Engineer: The site on this target, 7,8-dihydroneopterin aldolase from Eubacteriales, has a lone phenylalanine in a loop between helices. These are the sequences.

Target: MDSIIARGLTFKAFHGLHEQEREKGQDFKVDLEMFVDLTKAGQSDRLADTIDYARVFSLVEDLVTATRFDLIEALAENVAQSLLSVFPPLQAIEVTVFKPEAPVQGRFDYFAVKILRHRE

Starting binder: SEEDLEVLDEEALEEVEKAVREFFKSPNEEKKEKVEKAIKKLMEKAKKPLRPLVMVILPGMAQFLLKDEDGNAYFLFFTKDKPPKLYRSKKKR

In silico complex, binder last:
């Protein structure tokens, strides 16, 4: 299946259960893989036949920065469902949300959730 | 908070929640259409023109992202067991 990949969409936001997370915030990163047939766009060279990357970025920014979920699982779900809703040609989407400052004792780079959602 | 959502009519917001709660109780196409109708009415009664960017209506979860002409986003998020989450986002940074 063809796909469009967007990696490293990064925004300061305040998701989390803990007061420190909600008060201080952190830079959440979102990776997307958007599964869509690219044959028509590749043959027509027309924006109308593909997924507009600028609209994707703007929508994800709005979703991440306008909300405050307790769990990044919920953030990921809302991003996935929103993209499927806004872009009818999408057949499926893989969303990864990275949380670099999880309230966990120890050394790590990040915790992340990855979900895959198909159009119903 | 409610101050951030002053553009939205309070009675229309209550009707959206009511329709969403009825949909959550026993989801079907008729109730889904009633939620969509309630969102349309919310936009009609708003103090500024709004357009819908996101309309997700699922059993147990509903979310709506509306935008005004100035680029402000109004996010409405509903789940079965929690009060609605209502936010306004400003695009200028």

How do they meet?

Analyst: The binder lays a four-stranded sheet across the helices and the loop, with its F75 and F77 against that phenylalanine, the target's F69. All structures and binding outcomes here are computed, not measured, and may be mistaken.

Engineer: What does Y87F do in the binder's fourth strand?

Analyst: It is predicted to bind more tightly and becomes the best design so far. Without its hydroxyl, the ring leaves the target's A66 but stays on T67 and R68. The binder's K85 also gains a salt bridge to the target's D70, which may explain the benefit.

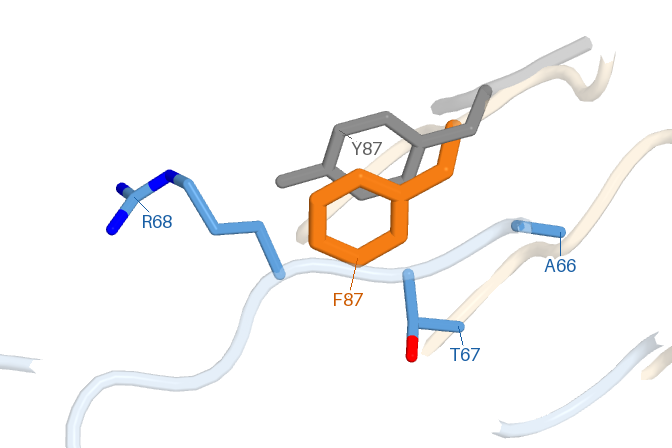
Y87F beside the target's A66, T67 and R68, with the old side chain gray, the new one orange and target residues blue. Dashes in these pictures mark polar contacts in a single prediction; the text counts only contacts that most of the models share.

Engineer: And adding Q63R/K67N/K92E?

Analyst: That mutant scores far below the best design so far and is dropped. Binder Q63 normally hydrogen-bonds to the target's N78 backbone and S82, while the two lysines pair with its D62 and E61. Losing positive charges beside acids may hurt, but the mutant has no reliable docked position, and no single substitution can be blamed.

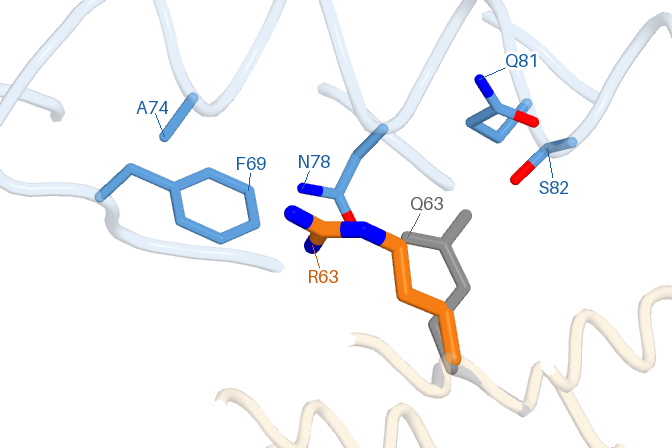
Q63R, laid onto the earlier design's pose, with the target's F69, A74, N78, Q81 and S82.

Engineer: What about F77E, in the third strand?

Analyst: Predicted binding is weaker, so F77 stays. The ring rests on the target's F69 and N78, which glutamate hardly reaches, and the K85 salt bridge goes too. A charged group is probably a poor cover for an aromatic surface.

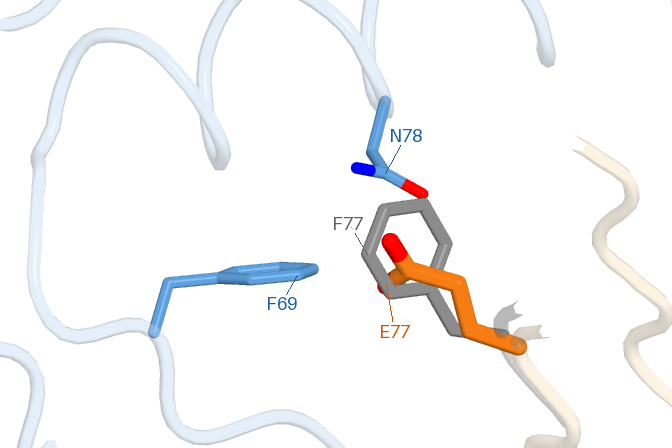
F77E with the target's F69 and N78.

Engineer: How does F75T fare on the same strand?

Analyst: It scores below the best design so far and is set aside. Phenylalanine spans the target's L63, T67 and F69, whereas threonine packs only against T67. Its new hydrogen bond to the target's A66 backbone apparently cannot repay the lost nonpolar contact.

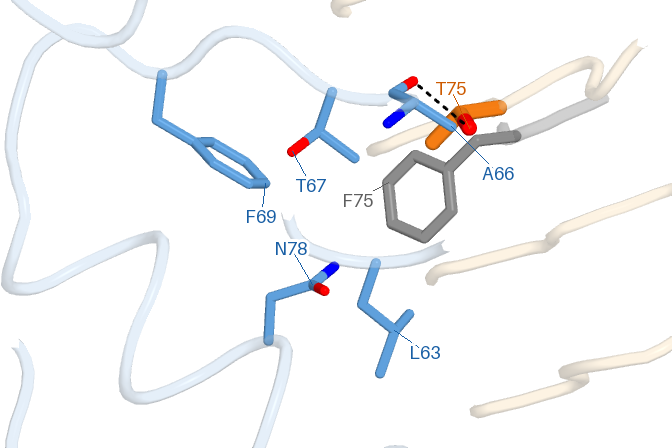
F75T with the target's L63, A66, T67, F69 and N78.

Engineer: And F75L/F87Y/S89G?

Analyst: This mutant is predicted to bind more weakly and is not kept. Leucine also loses the target's L63 and F69, and glycine mostly gives up A66, though tyrosine adds a hydrogen bond to the R68 backbone. That fits a need for reach at 75, but restoring Y87 also reverses an earlier gain, so the causes are entangled.

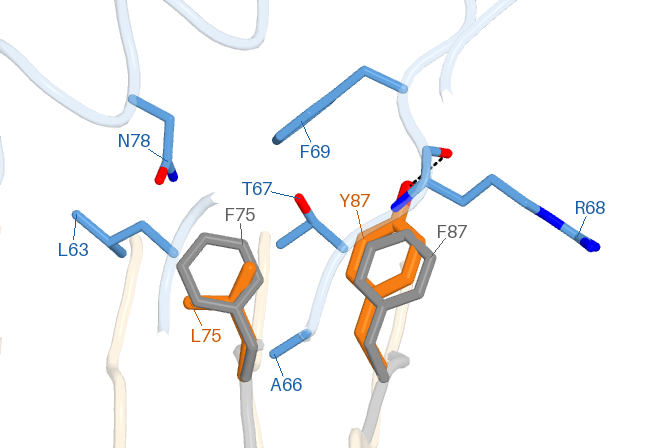
F75L and F87Y with the target's L63, A66, T67, R68, F69 and N78.

Engineer: What happens with F87D?

Analyst: It scores about level, and F87 stays. Aspartate keeps the target's T67 and trades packing on R68 for a hydrogen bond to its backbone. The binder's K85 leaves the target's D70 for F69 and the R68 backbone. These exchanges may cancel, so a ring at 87 seems optional.

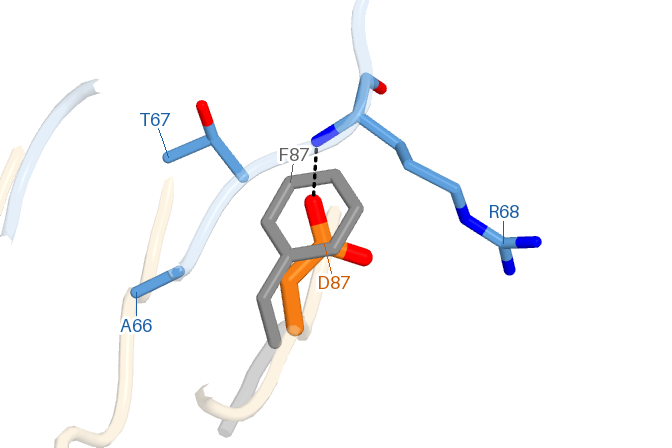
F87D with the target's A66, T67 and R68.

Engineer: And Q63N, in the second strand?

Analyst: Predicted binding is essentially unchanged, so it is not adopted. The shorter amide loses the hydrogen bonds to the target's N78 and S82, while binder M61 picks up the target's E77. Those bonds may be worth little, since water can satisfy the same groups.

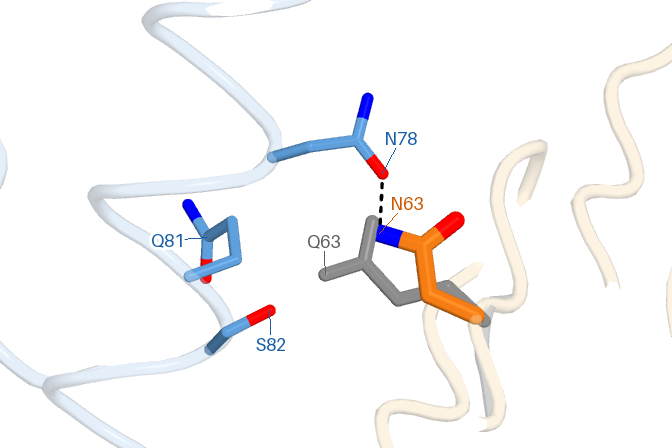
Q63N with the target's N78, Q81 and S82.

Engineer: What does R88V do in the fourth strand?

Analyst: It scores much the same, and R88 remains. Arginine only grazes the target's A66 and valine makes no lasting contact, so there seems little to lose.

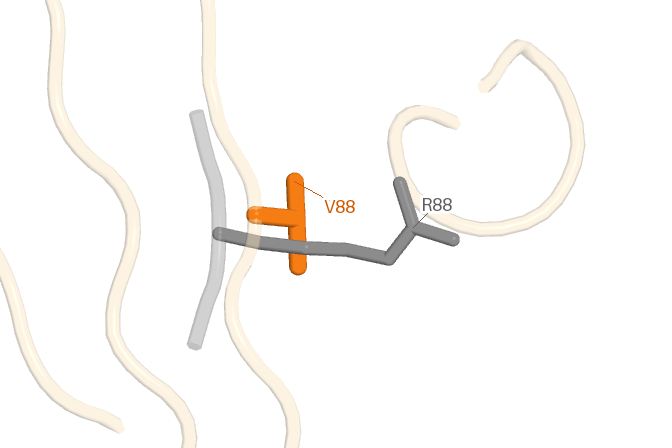
R88V, with no target residue near enough to draw.

Engineer: What about F77W?

Analyst: Tryptophan is predicted to bind more tightly, making this the best design so far. It keeps the target's F69 and packs against A74 in place of N78. The larger ring system probably covers more nonpolar surface where loop meets helix.

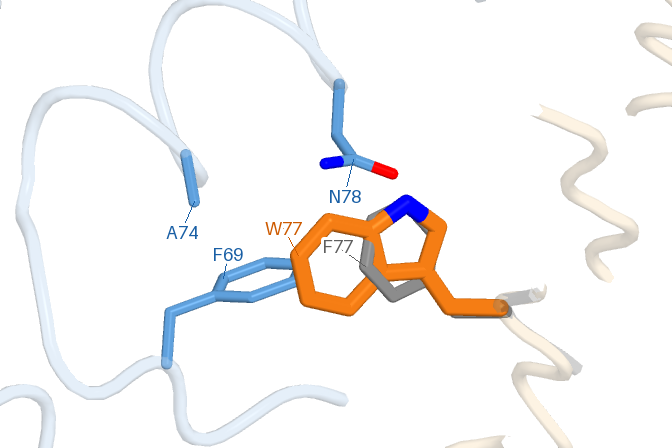
F77W with the target's F69, A74 and N78.

Engineer: And L58F/F87H/K92Q on top of that?

Analyst: The mutant scores below the F77W design and is discarded. In the first strand, F58 keeps the target's Q81 and adds E120, but binder M55 loses its backbone hydrogen bond to the target's S85. Histidine lacks the contact that F87 now makes with the target's F69, and neither residue at 92 holds on to the target. Either loss could matter.

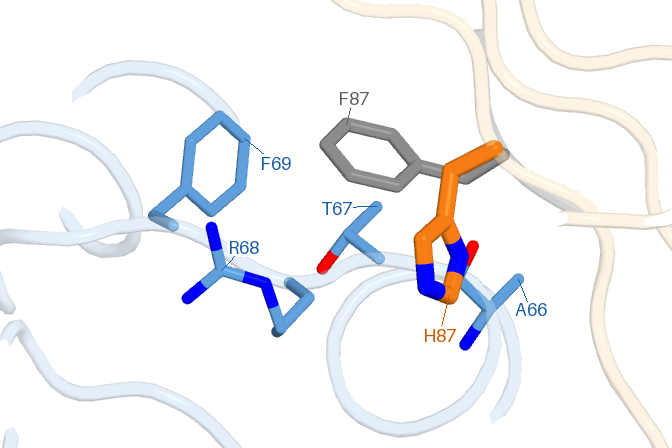
F87H with the target's A66, T67, R68 and F69.

Engineer: How does W77N do?

Analyst: Weaker binding is predicted, so tryptophan stays. Asparagine hydrogen-bonds to the target's N78 but abandons F69 and A74. As at 75, a polar bond seems a poor trade for broad packing.

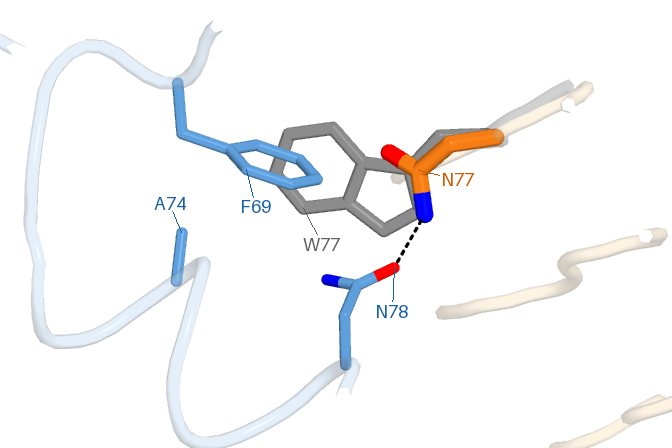
W77N with the target's F69, A74 and N78.

Engineer: What about Q63I/A73V/L86Y?

Analyst: It scores above the F77W design, and all three substitutions join the best design so far. Isoleucine packs against the target's N78 without glutamine's hydrogen bonds. Where alanine only brushes the target's A66, valine sits on both A66 and D62. Position 86 has no stable contact either way, while W77 now reaches the target's N78. Closer packing is a plausible cause, but no substitution can take sole credit.

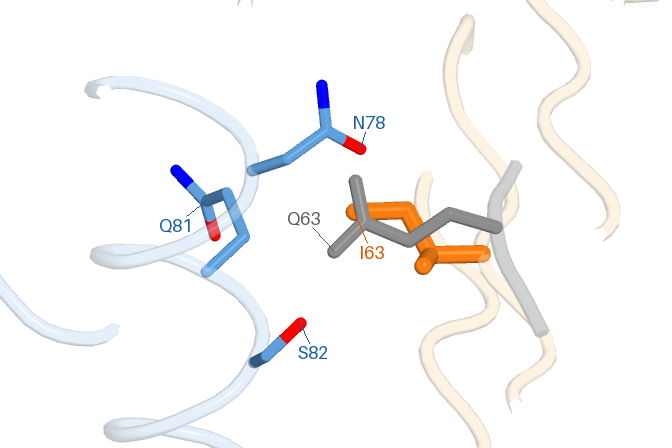
Q63I with the target's N78, Q81 and S82.

Engineer: And L58P/K85R/F87L?

Analyst: That mutant is predicted to bind far more weakly and is dropped. Arginine misses lysine's salt bridge to the target's D70, leucine keeps T67 but loses R68, and binder F75 slips off the target's L63 and N78. Proline removes only faint contacts, though it could distort the first strand. The shares of blame are unclear.

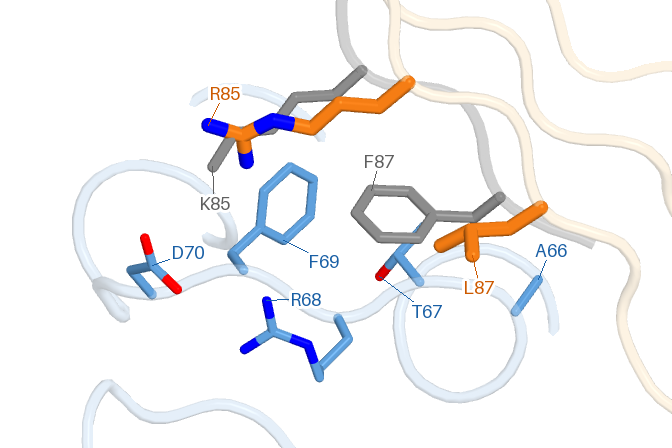
F87L and K85R with the target's A66, T67, R68, F69 and D70.

Engineer: What does K67R do in the second strand?

Analyst: It scores about the same, so lysine stays. The charge is preserved, yet the salt bridge to the target's D62 disappears, as does binder V73's contact with that residue. The bridge therefore looks dispensable here.

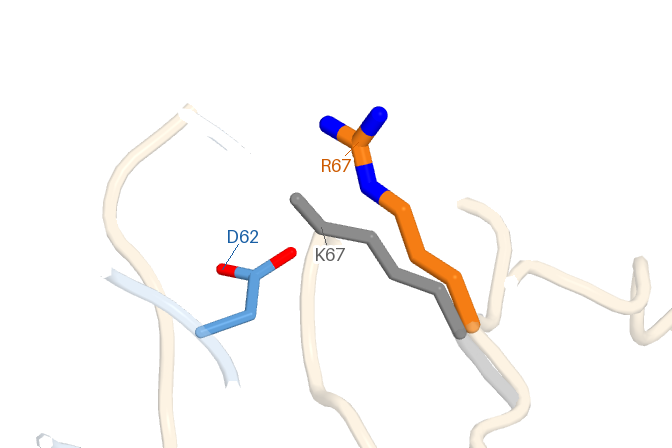
K67R with the target's D62.

Engineer: And L53F, in the first strand?

Analyst: The prediction hardly moves, and L53 remains. Leucine skims the target's D62 and V86, and phenylalanine skims only V86, so the extra bulk finds no real packing.

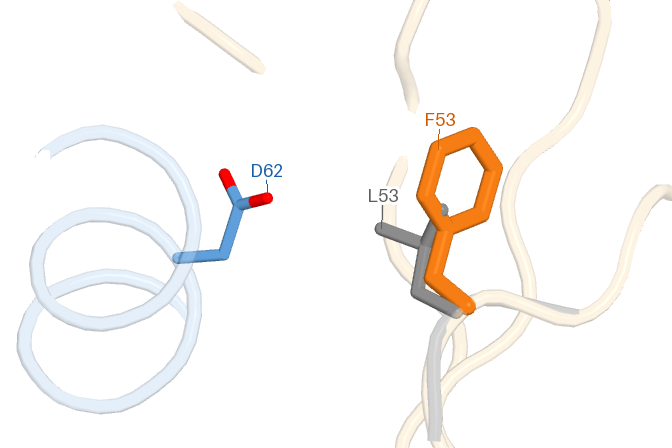
L53F with the target's D62.

Engineer: What about E2S, in the binder's N-terminal loop?

Analyst: It scores on a par with the best design so far and is not kept. Neither side chain has a lasting contact with the target.

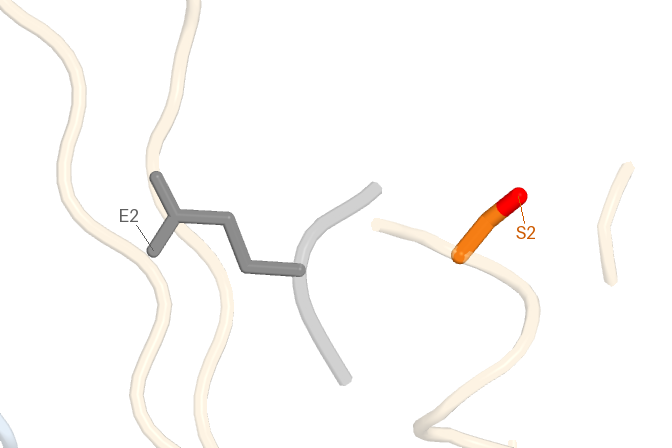
E2S, with the old binder laid onto the new pose and no target residue near enough to draw.

Engineer: And E3Q next door?

Analyst: Predicted binding is again similar, so it is left out. Neither residue settles against the target, and removing this charge alone seems to do little.

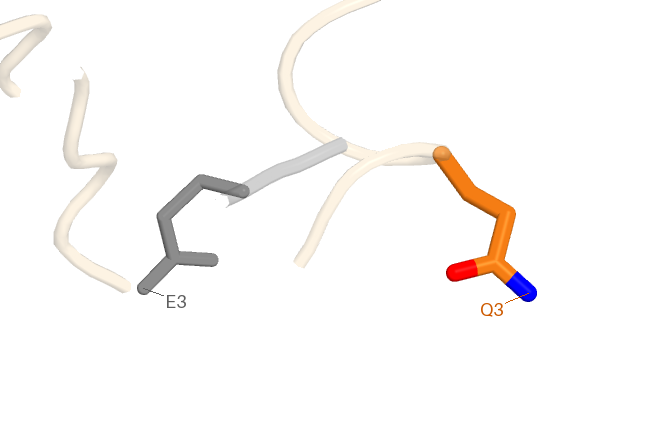
E3Q, with the old binder laid onto the new pose and no target residue near enough to draw.

Engineer: How does W77S fare?

Analyst: It scores far below the best design so far, and W77 stays. Tryptophan covers the target's F69, A74 and N78, while serine scarcely meets F69 and N78. Binder F75 also loses the target's L63 and N78, suggesting that the large ring helps seat its neighbor.

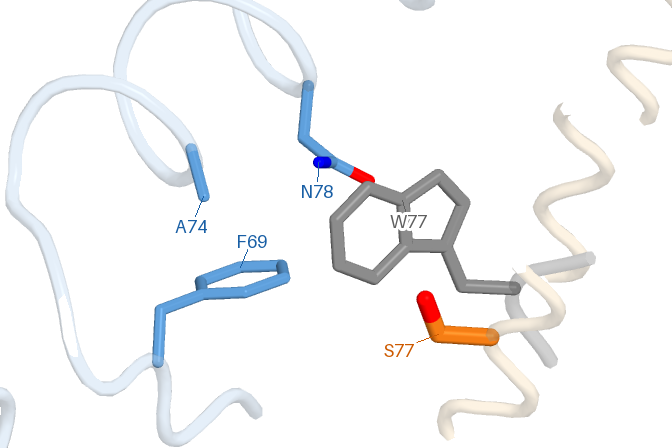
W77S with the target's F69, A74 and N78.

Engineer: And E3L?

Analyst: It is predicted to bind more tightly and is kept. Leucine makes no stable target contact itself, but binder E2 now packs against the target's R68 and forms a salt bridge with it, and F87 gains contact with the target's F69. Since glutamine changes little here, leucine may act by repositioning the terminus, though the contacts do not show how.

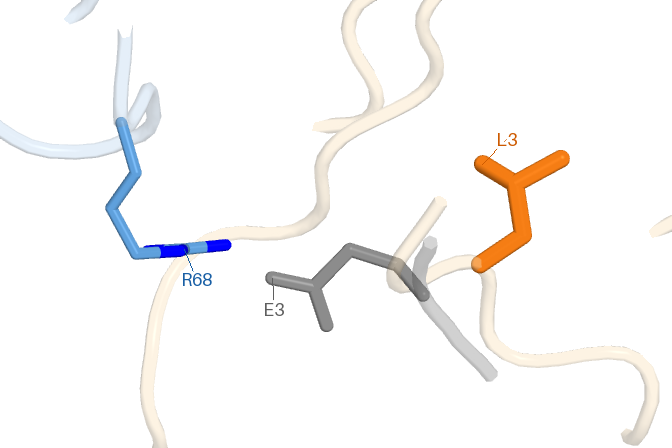
E3L with the target's R68.

Engineer: Which design is best overall?

Analyst: The one carrying E3L/Q63I/A73V/F77W/L86Y/Y87F, which scores far above the start and has a confidently modelled interface.

Final binder: SELDLEVLDEEALEEVEKAVREFFKSPNEEKKEKVEKAIKKLMEKAKKPLRPLVMVILPGMAIFLLKDEDGNVYFLWFTKDKPPKYFRSKKKR

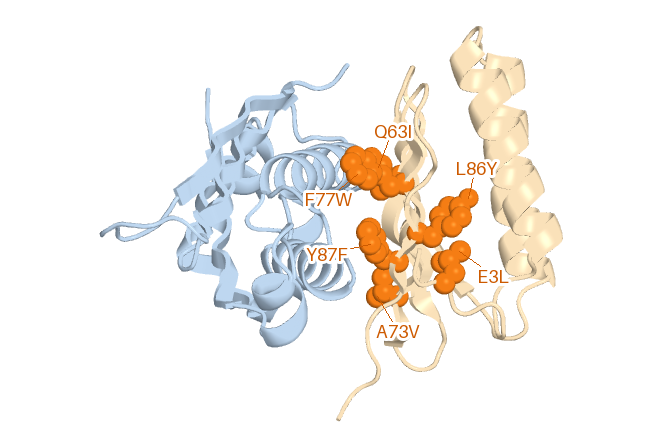
The final complex, with the target pale blue, the binder pale orange and side chains that differ from the start as orange spheres.

Engineer: So what does this target want from a binder?

Analyst: The predictions favor large aromatic side chains around the target's F69. Binder position 77 does best with tryptophan, which also covers the target's A74 and N78, and 75 with phenylalanine, which reaches its L63 and T67. At 87, phenylalanine is preferred to tyrosine, though aspartate is tolerated.

Beside that core, the favored design has branched nonpolar residues at 63 and 73, supported only as part of a joint change, and leucine at 3, which seems to act indirectly. Binder V54, V56 and M61 pack along the target's helices, but no mutant tests them. Binder E2, K67 and K85 pair with the target's R68, D70 and D62 as opposite charges, E2 with the arginine, K67 with D62 and K85 with D70, though the lysine bridges can be lost without a clear penalty.

Above all, the predictions argue against small or polar side chains at 75 and 77, even when they offer a new hydrogen bond.